Designing a minibinder against a DUF6841 domain-containing protein

Our target is a DUF6841 domain-containing protein from Nocardia.

The target sequence: MNTSSTTELTTQISRWYESYLEALPGLLTGDLPTLFDYFAVPMLSVSSSGAVTLRNAAEVVNGYVTMFEAAHEAKRRRGVECGHTIRILNARAATISATWEWHDDDGNALAKIPYETLLADSGDGWRIVVITQLDPDLDAAVSPITLQSPSVRLGS

The starting binder: MREIELDRGLSSELFKAVLRAFFQYNVLIYIVPGVSEEDKETLREFYERLREAVKNRAPDEELEELLEEIEEVFEEVEEKLEAQQ

Structure prediction before any mutation:
């Protein structure tokens, strides 16, 4: 295992983040192979409503879907990334603090919403292992799903 | 700029249904074991019809009809998978 400098790691995370932002529009059509290039299984979602462990791929998908459903219910129609800060914690862990400005159907700015994500590299690349949502309006309705039942439907 | 758009001109209920259909298709294709290749091809046909209709801003009535059709296919596939239990 090679030890990377903070500068080298910051460059890696910056490239990862740029590719993530470029992928976002496609993820809304359900591109799961691409989704799992950026999101770990398992992962943790934390909000003012609590912490939810997403234990398997289907739970991660449901958490992702629920987040966008909640945003749409909150009248958030277009999100613009306004800035971010990368902090290297160690050779295998980093955080990205990013702010998104959301607009409604009429183009009115509703809120600037900071997100905190913890990224980890388990040996096969960087992925989000924890995401936190700092806006109470977006932390409603994230629910674990149980895919141990015979049902193959996404939970809500 | 770096943007994501959630507004496709859809009501909140229709947005949820479309989003869930997109993801349910992909879950059946990539995650759920035991879905036959024949069923995957049928699912792909309905998914592509829905995706094109959304892209082209089809009327709500057309989207609702497509959603009903793909939901029936989802249910048929689910029943087959449950019968394998």
């Amino acid at each position: 295992m090679n030890t990377s400098s903070t500068t080298e790691l910051t460059t890696q995370i910056s490239r990862w983040y740029e590719s993530y932002l470029e992928a976002l529009p496609g993820l809304l059509t359900g591109d799961l192979p691409t989704l799992f290039d950026y999101f770990a299984v398992p992962m943790l979602s934390v909000s003012s409503s609590g912490a939810v462990t997403l234990r398997n791929a289907a739970e991660v998908v449901n958490g992702y879907v629920t987040m966008f459903e909640a945003a749409h219910e909150a009248k958030r129609r277009r999100g613009v990334e306004c800035g971010h800060t990368i902090r290297i914690l160690n050779a295998r862990a980093a955080t990205i603090s990013a702010t998104w400005e959301w607009h409604d159907d009429d183009g009115n700015a509703l809120a600037k919403i900071p997100y905190e994500t913890l990224l980890a590299d388990s040996g096969d690349g960087w992925r989000i292992v924890v995401i936190t949502q700092l806006d109470p309006d977006l932390d409603a309705a994230v629910s674990p799903i149980t895919l141990q039942s015979p049902s193959v439907r996404l939970g809500s | 700029m770096r943007e994501i758009e959630l507004d496709r001109g859809l009501s909140s209920e229709l947005f949820k249904a479309v989003l869930r259909a997109f993801f349910q298709y992909n879950v059946l294709i990539y995650i759920v074991p035991g879905v036959s290749e024949e069923d995957k091809e049928t699912l792909r046909e309905f998914y592509e019809r829905l995706r094109e209709a959304v892209k082209n801003r089809a009327p709500d009535e057309e989207l609702e009809e497509l959603l009903e059709e793909i939901e029936e296919v989802f249910e048929e596939v689910e029943e087959k998978l449950e019968a394998q239990q």

Every structure and every change in binding described here is a computed prediction, and none has been measured.

We begin with leucine in place of the binder's Ile70. With this mutation, predicted binding is probably weaker, so we keep the starting design. Neither side chain holds a contact with the target from this spot on the third helix. The binder's Ile4 and Glu78 lose some packing, but the contacts don't explain why.

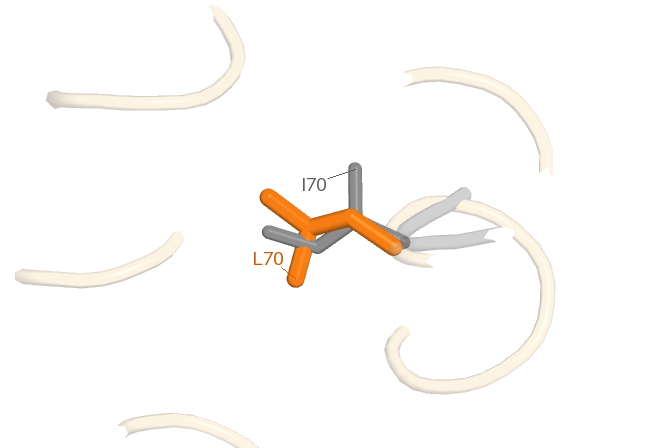
Leucine in place of Ile70, with the old side chain gray and the new one orange; target residues, blue in close-ups, are too distant to appear. Here and below, any dashes link polar atoms that lie close in one sampled model; some don't hold up in repeat predictions, and the text doesn't count them.

Next we evaluate phenylalanine in place of Asn26, and the predicted effect is neutral. On the binder's first helix, asparagine hydrogen bonds to the backbone of target Gly30 and touches Leu32. The ring gives up that bond and lies against target Leu32, Pro33, Phe36 and Val61. Perhaps the trade is even. We stay with the start.

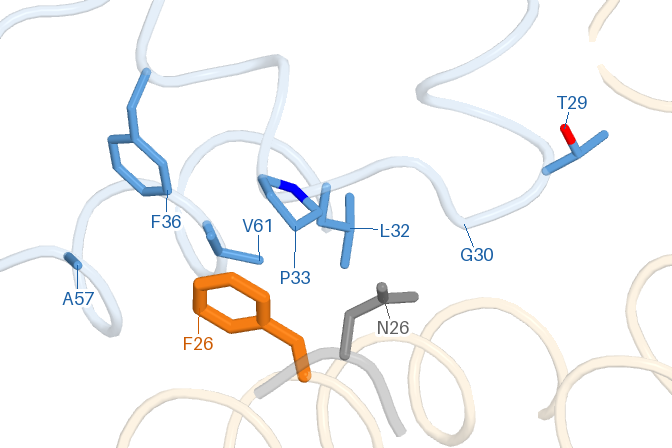
Phenylalanine in place of Asn26, near target Gly30, Leu32, Pro33, Phe36 and Val61.

Isoleucine in place of Phe15: a far worse binder than the start, by prediction. The phenylalanine, also on the first helix, rests against target His72, and without it the binder cannot be placed reliably. A shorter, branched side chain may be a poor substitute for a flat ring beside histidine.

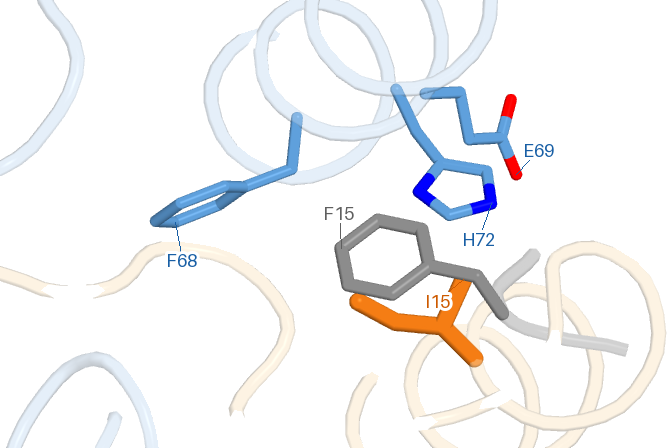
Isoleucine in place of Phe15, near target Phe68, Glu69 and His72.

With aspartate in place of Glu3, methionine in place of Leu6 and phenylalanine in place of Arg20, predicted binding is far weaker than for the start. Originally, Glu3 forms a salt bridge with target Arg78, Arg20 forms one with target Glu69, and Leu6 nestles against target Leu28, Phe68 and Trp102. No dependable complex emerges, so we cannot tell whether charge or fit is responsible.

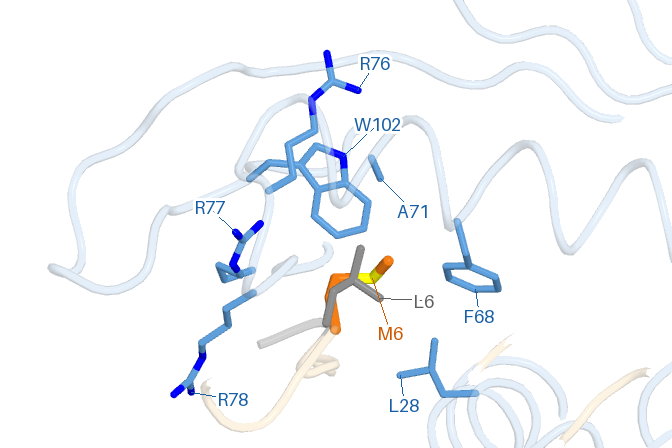
Methionine in place of Leu6, near target Leu28, Phe68, Arg77 and Trp102.

Now take tyrosine in place of Leu6, glutamine in place of Ser12 and phenylalanine in place of Asn26. The computed verdict is strongly unfavorable. Gln12 adds hydrogen bonds around target His72, and Phe26 finds its nonpolar patch again. Tyr6, on the binder's strand, keeps most of leucine's neighbors, but the whole binder shifts. Since Phe26 alone is neutral, suspicion falls on the bulky tyrosine or on Gln12.

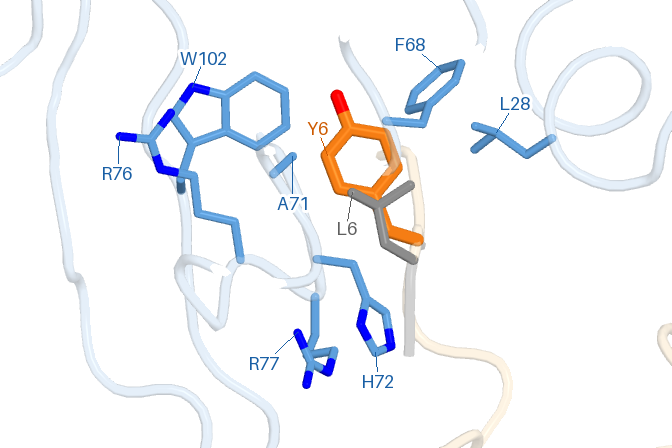
Tyrosine in place of Leu6, near target Leu28, Phe68, Arg76 and Trp102.

Leucine in place of Ile4, asparagine in place of Ser12 and phenylalanine in place of Asn26: a better predicted binder. Leu4 keeps the strand's backbone hydrogen bond to target Gly79, while its side chain leaves Trp102 and reaches Leu24 and Pro25. Asn12 hydrogen bonds to target His72, which serine only brushes, and Phe26 covers the patch around target Phe36. Better nonpolar fit and the new bond may both help, though we cannot divide the credit. All three mutations carry forward.

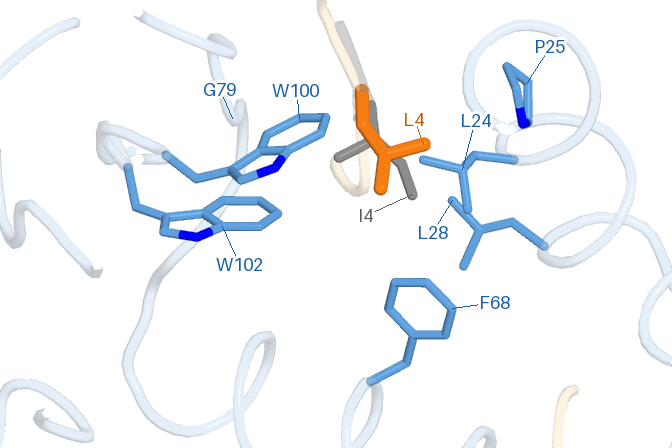
Leucine in place of Ile4, near target Leu24, Pro25, Leu28, Phe68 and Trp100.

With glycine in place of Asp7, modelled binding is stronger than for the best design so far. Aspartate, in the loop after the strand, hardly reaches target Arg77. Glycine makes a backbone hydrogen bond to target His72, and the binder's Gly9 and Asn12 gain bonds to target Asp105 and the backbone of Glu73, respectively. Glycine's backbone freedom plausibly lets the loop settle against the target. We keep it.

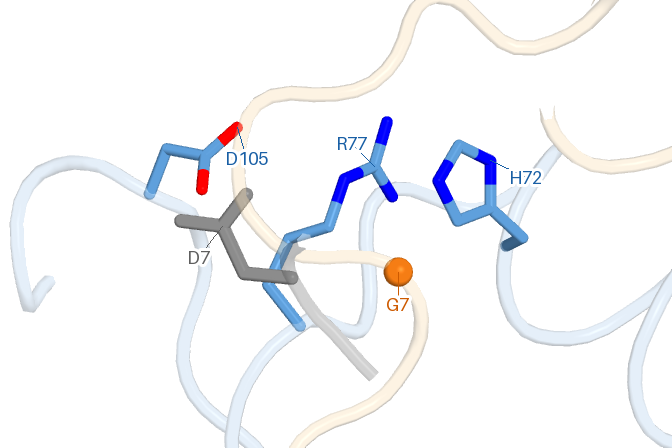
Glycine in place of Asp7, near target His72, Arg77 and Asp105.

We evaluate leucine in place of Glu3, alanine in place of Leu4 and methionine in place of Leu6, and the prediction is strongly unfavorable. The binder has no trustworthy placement, so we can only reason from chemistry. Leucine cannot form the salt bridge to target Arg78, and alanine is probably too small for the space among target Leu24, Phe68 and Trp100.

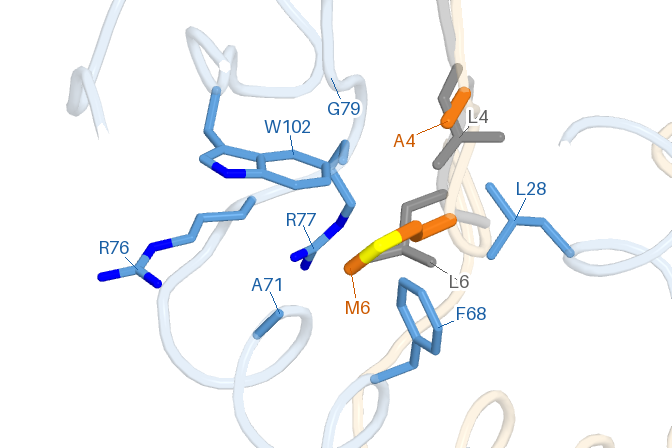
Alanine in place of Leu4 and methionine in place of Leu6, near target Leu28, Phe68 and Trp102.

Phenylalanine in place of Leu4 and alanine in place of Arg51: no real change in predicted binding. The ring occupies much the same pocket, exchanging target Pro25 for Trp102. On the second helix, alanine loses arginine's hydrogen bond to the backbone of target Thr29. Both mutations may be tolerated, or they may cancel, and neither is kept.

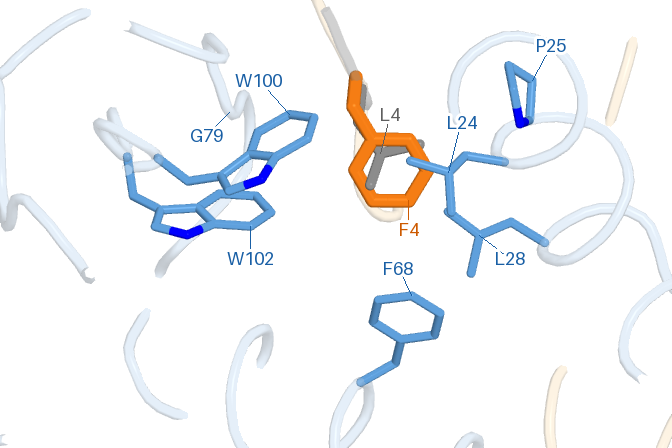
Phenylalanine in place of Leu4, near target Leu24, Phe68, Trp100 and Trp102.

With lysine in place of Glu3, tyrosine in place of Leu6 and methionine in place of Phe23, binding is expected to be far weaker than for the best design so far. Lysine removes the salt bridge to target Arg78, while methionine retains the contacts with target Val61 and Asn62. Tyrosine actually adds a hydrogen bond to the backbone of target Arg76. The lost charge pair, or crowding by tyrosine, may outweigh that gain.

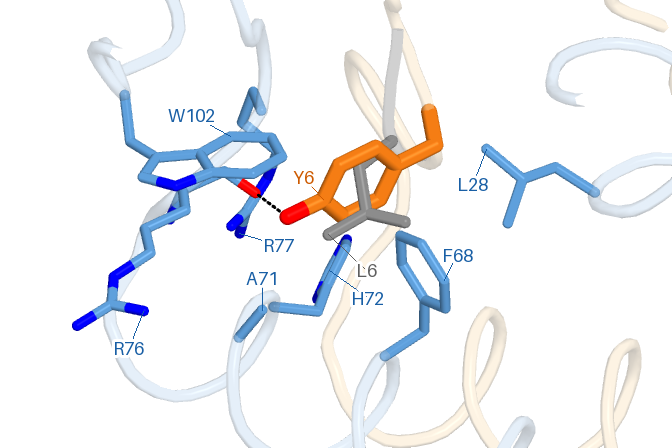
Tyrosine in place of Leu6, near target Phe68, His72, Arg76 and Trp102.

The next trial puts proline in place of Gly7 and tyrosine in place of Phe15, and the computed call is strongly unfavorable. The loop loses its hydrogen bonds from position 7 to target His72 and from Gly9 to target Asp105, as might follow from proline's rigid backbone. Tyr15 still meets target His72, but loses the contact that phenylalanine now has with target Phe68. Either mutation could be costly.

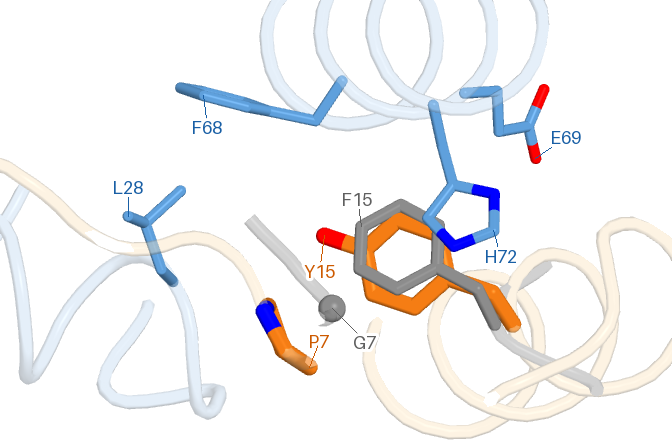
Proline in place of Gly7 and tyrosine in place of Phe15, near target Leu28, Phe68, Glu69 and His72.

Glycine in place of Arg20, valine in place of Phe23 and leucine in place of Tyr47: about the same predicted binding. Glycine gives up the salt bridge to target Glu69 and hydrogen bonds to Asn62 and Thr66. Valine still touches target Val61, and leucine lets go of target Gly30. The contacts don't explain why this costs so little, but these positions may be secondary. We keep none of the three.

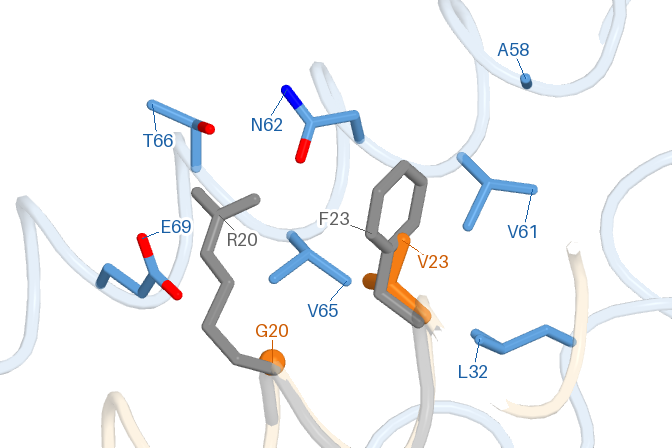
Glycine in place of Arg20 and valine in place of Phe23, near target Val61, Asn62, Val65 and Glu69.

With methionine in place of Leu10 and phenylalanine in place of Tyr47, predicted binding is stronger than for the best design so far, and both carry forward. In the loop, Met10 loses leucine's backbone hydrogen bond to target His72. On the second helix, Phe47 stays against target Gly30 without the hydroxyl that bonded to its backbone. Shedding a partly buried polar group might help, but the contacts offer no clear reason for the gain.

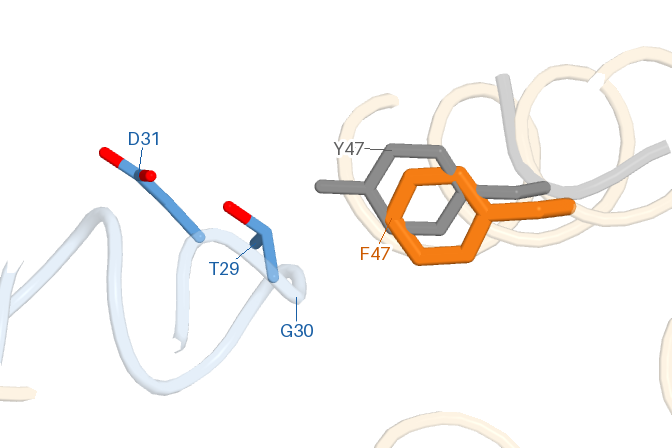
Phenylalanine in place of Tyr47, near target Thr29, Gly30 and Asp31.

We evaluate isoleucine in place of Arg2, alanine in place of Leu6 and valine in place of Ser11, and the prediction is unfavorable. Near the binder's N terminus, isoleucine still touches target Leu21 but loses the salt bridges to Glu18 and Glu81. Ala6 keeps its backbone bond to target Arg77, yet falls short of Leu28 and Trp102. Position 11 only grazes the target either way, so the first two mutations are the likelier causes.

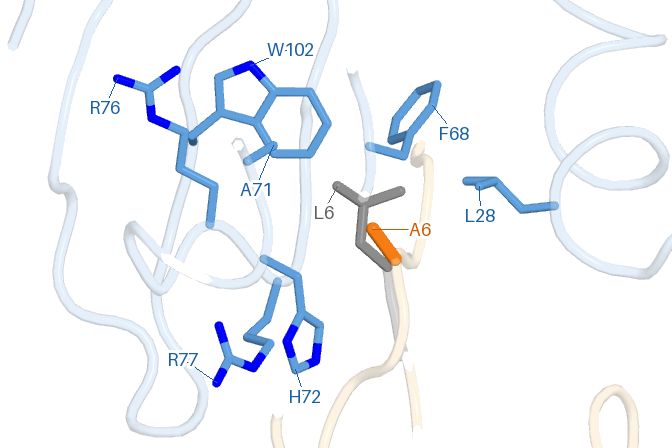
Alanine in place of Leu6, near target Leu28, Phe68, Arg77 and Trp102.

Glutamine in place of Glu3, tryptophan in place of Phe23 and methionine in place of Ile31: a worse predicted binder. Glutamine reduces the salt bridge with target Arg78 to a hydrogen bond. On the first helix, tryptophan meets the same target Val61 and Asn62 as before, and methionine reaches target Ala58. The missing charge may matter, as may the added bulk.

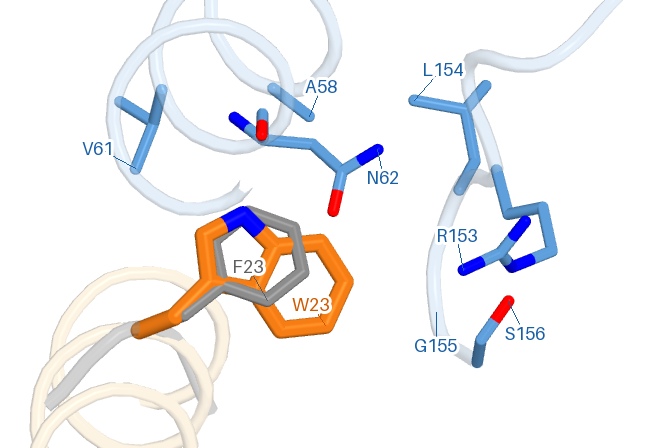
Tryptophan in place of Phe23, near target Ala58, Val61 and Asn62.

With valine in place of Arg8, lysine in place of Phe23 and asparagine in place of Tyr30, modelled binding is about the same as for the best design so far, which stands. Valine keeps the loop against target Arg77. Lysine lies along target Val61 and hydrogen bonds to Asn62, while asparagine largely withdraws from target Pro33. Apparently position 23 can do without a ring.

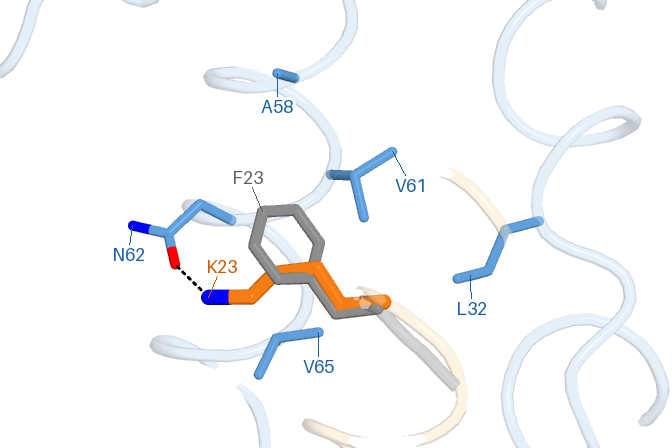
Lysine in place of Phe23, near target Val61, Asn62 and Val65.

For arginine in place of Lys55 and valine in place of Leu67, the computed call is neutral, and neither is kept. On the second helix, arginine preserves the charge but loosens the contact with target Thr29, which seems to matter little. Position 67, on the third helix, has no lasting target contact before or after.

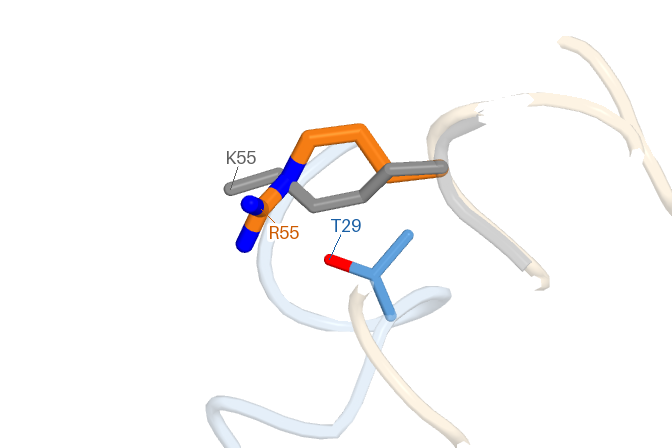
Arginine in place of Lys55, near target Thr29.

The best design overall therefore carries Leu4, Gly7, Met10, Asn12, Phe26 and Phe47. It is predicted to bind far better than the start, and its interface is modelled with confidence.

Its sequence: MRELELGRGMSNELFKAVLRAFFQYFVLIYIVPGVSEEDKETLREFFERLREAVKNRAPDEELEELLEEIEEVFEEVEEKLEAQQ

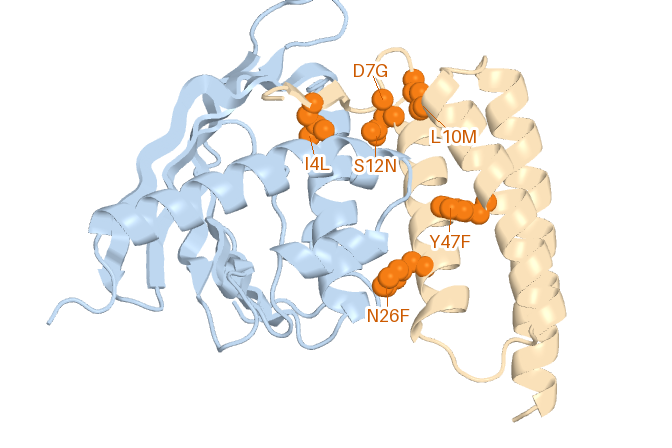
The final complex, with the target pale blue, the binder pale orange and the side chains that differ from the start as orange spheres.

So what does this target want? The predictions favor a binder strand that pairs with the backbone of target Arg77 and Gly79 and sets nonpolar side chains into the pocket around target Leu28, Phe68, Trp100 and Trp102. Leucine suits binder position 4, where phenylalanine also seems tolerated. Leucine is favored at position 6, since every trial with methionine, tyrosine or alanine there fares worse, though always alongside other mutations. The same caution applies to keeping Arg2 opposite target Glu18 and Glu81, and Glu3 opposite target Arg78.

Around target His72, the predictions favor glycine at binder position 7 and phenylalanine at 15, each supported by a single-mutation trial. A small hydrogen-bonding asparagine at 12, methionine at 10 and phenylalanines at 26 and 47 are favored only as parts of combinations. Binder positions 20, 23, 30, 51 and 55 look more forgiving. What the predictions argue against is stripping charge from positions 2 and 3, underfilling or crowding the pocket, stiffening the loop, and taking the ring away from position 15.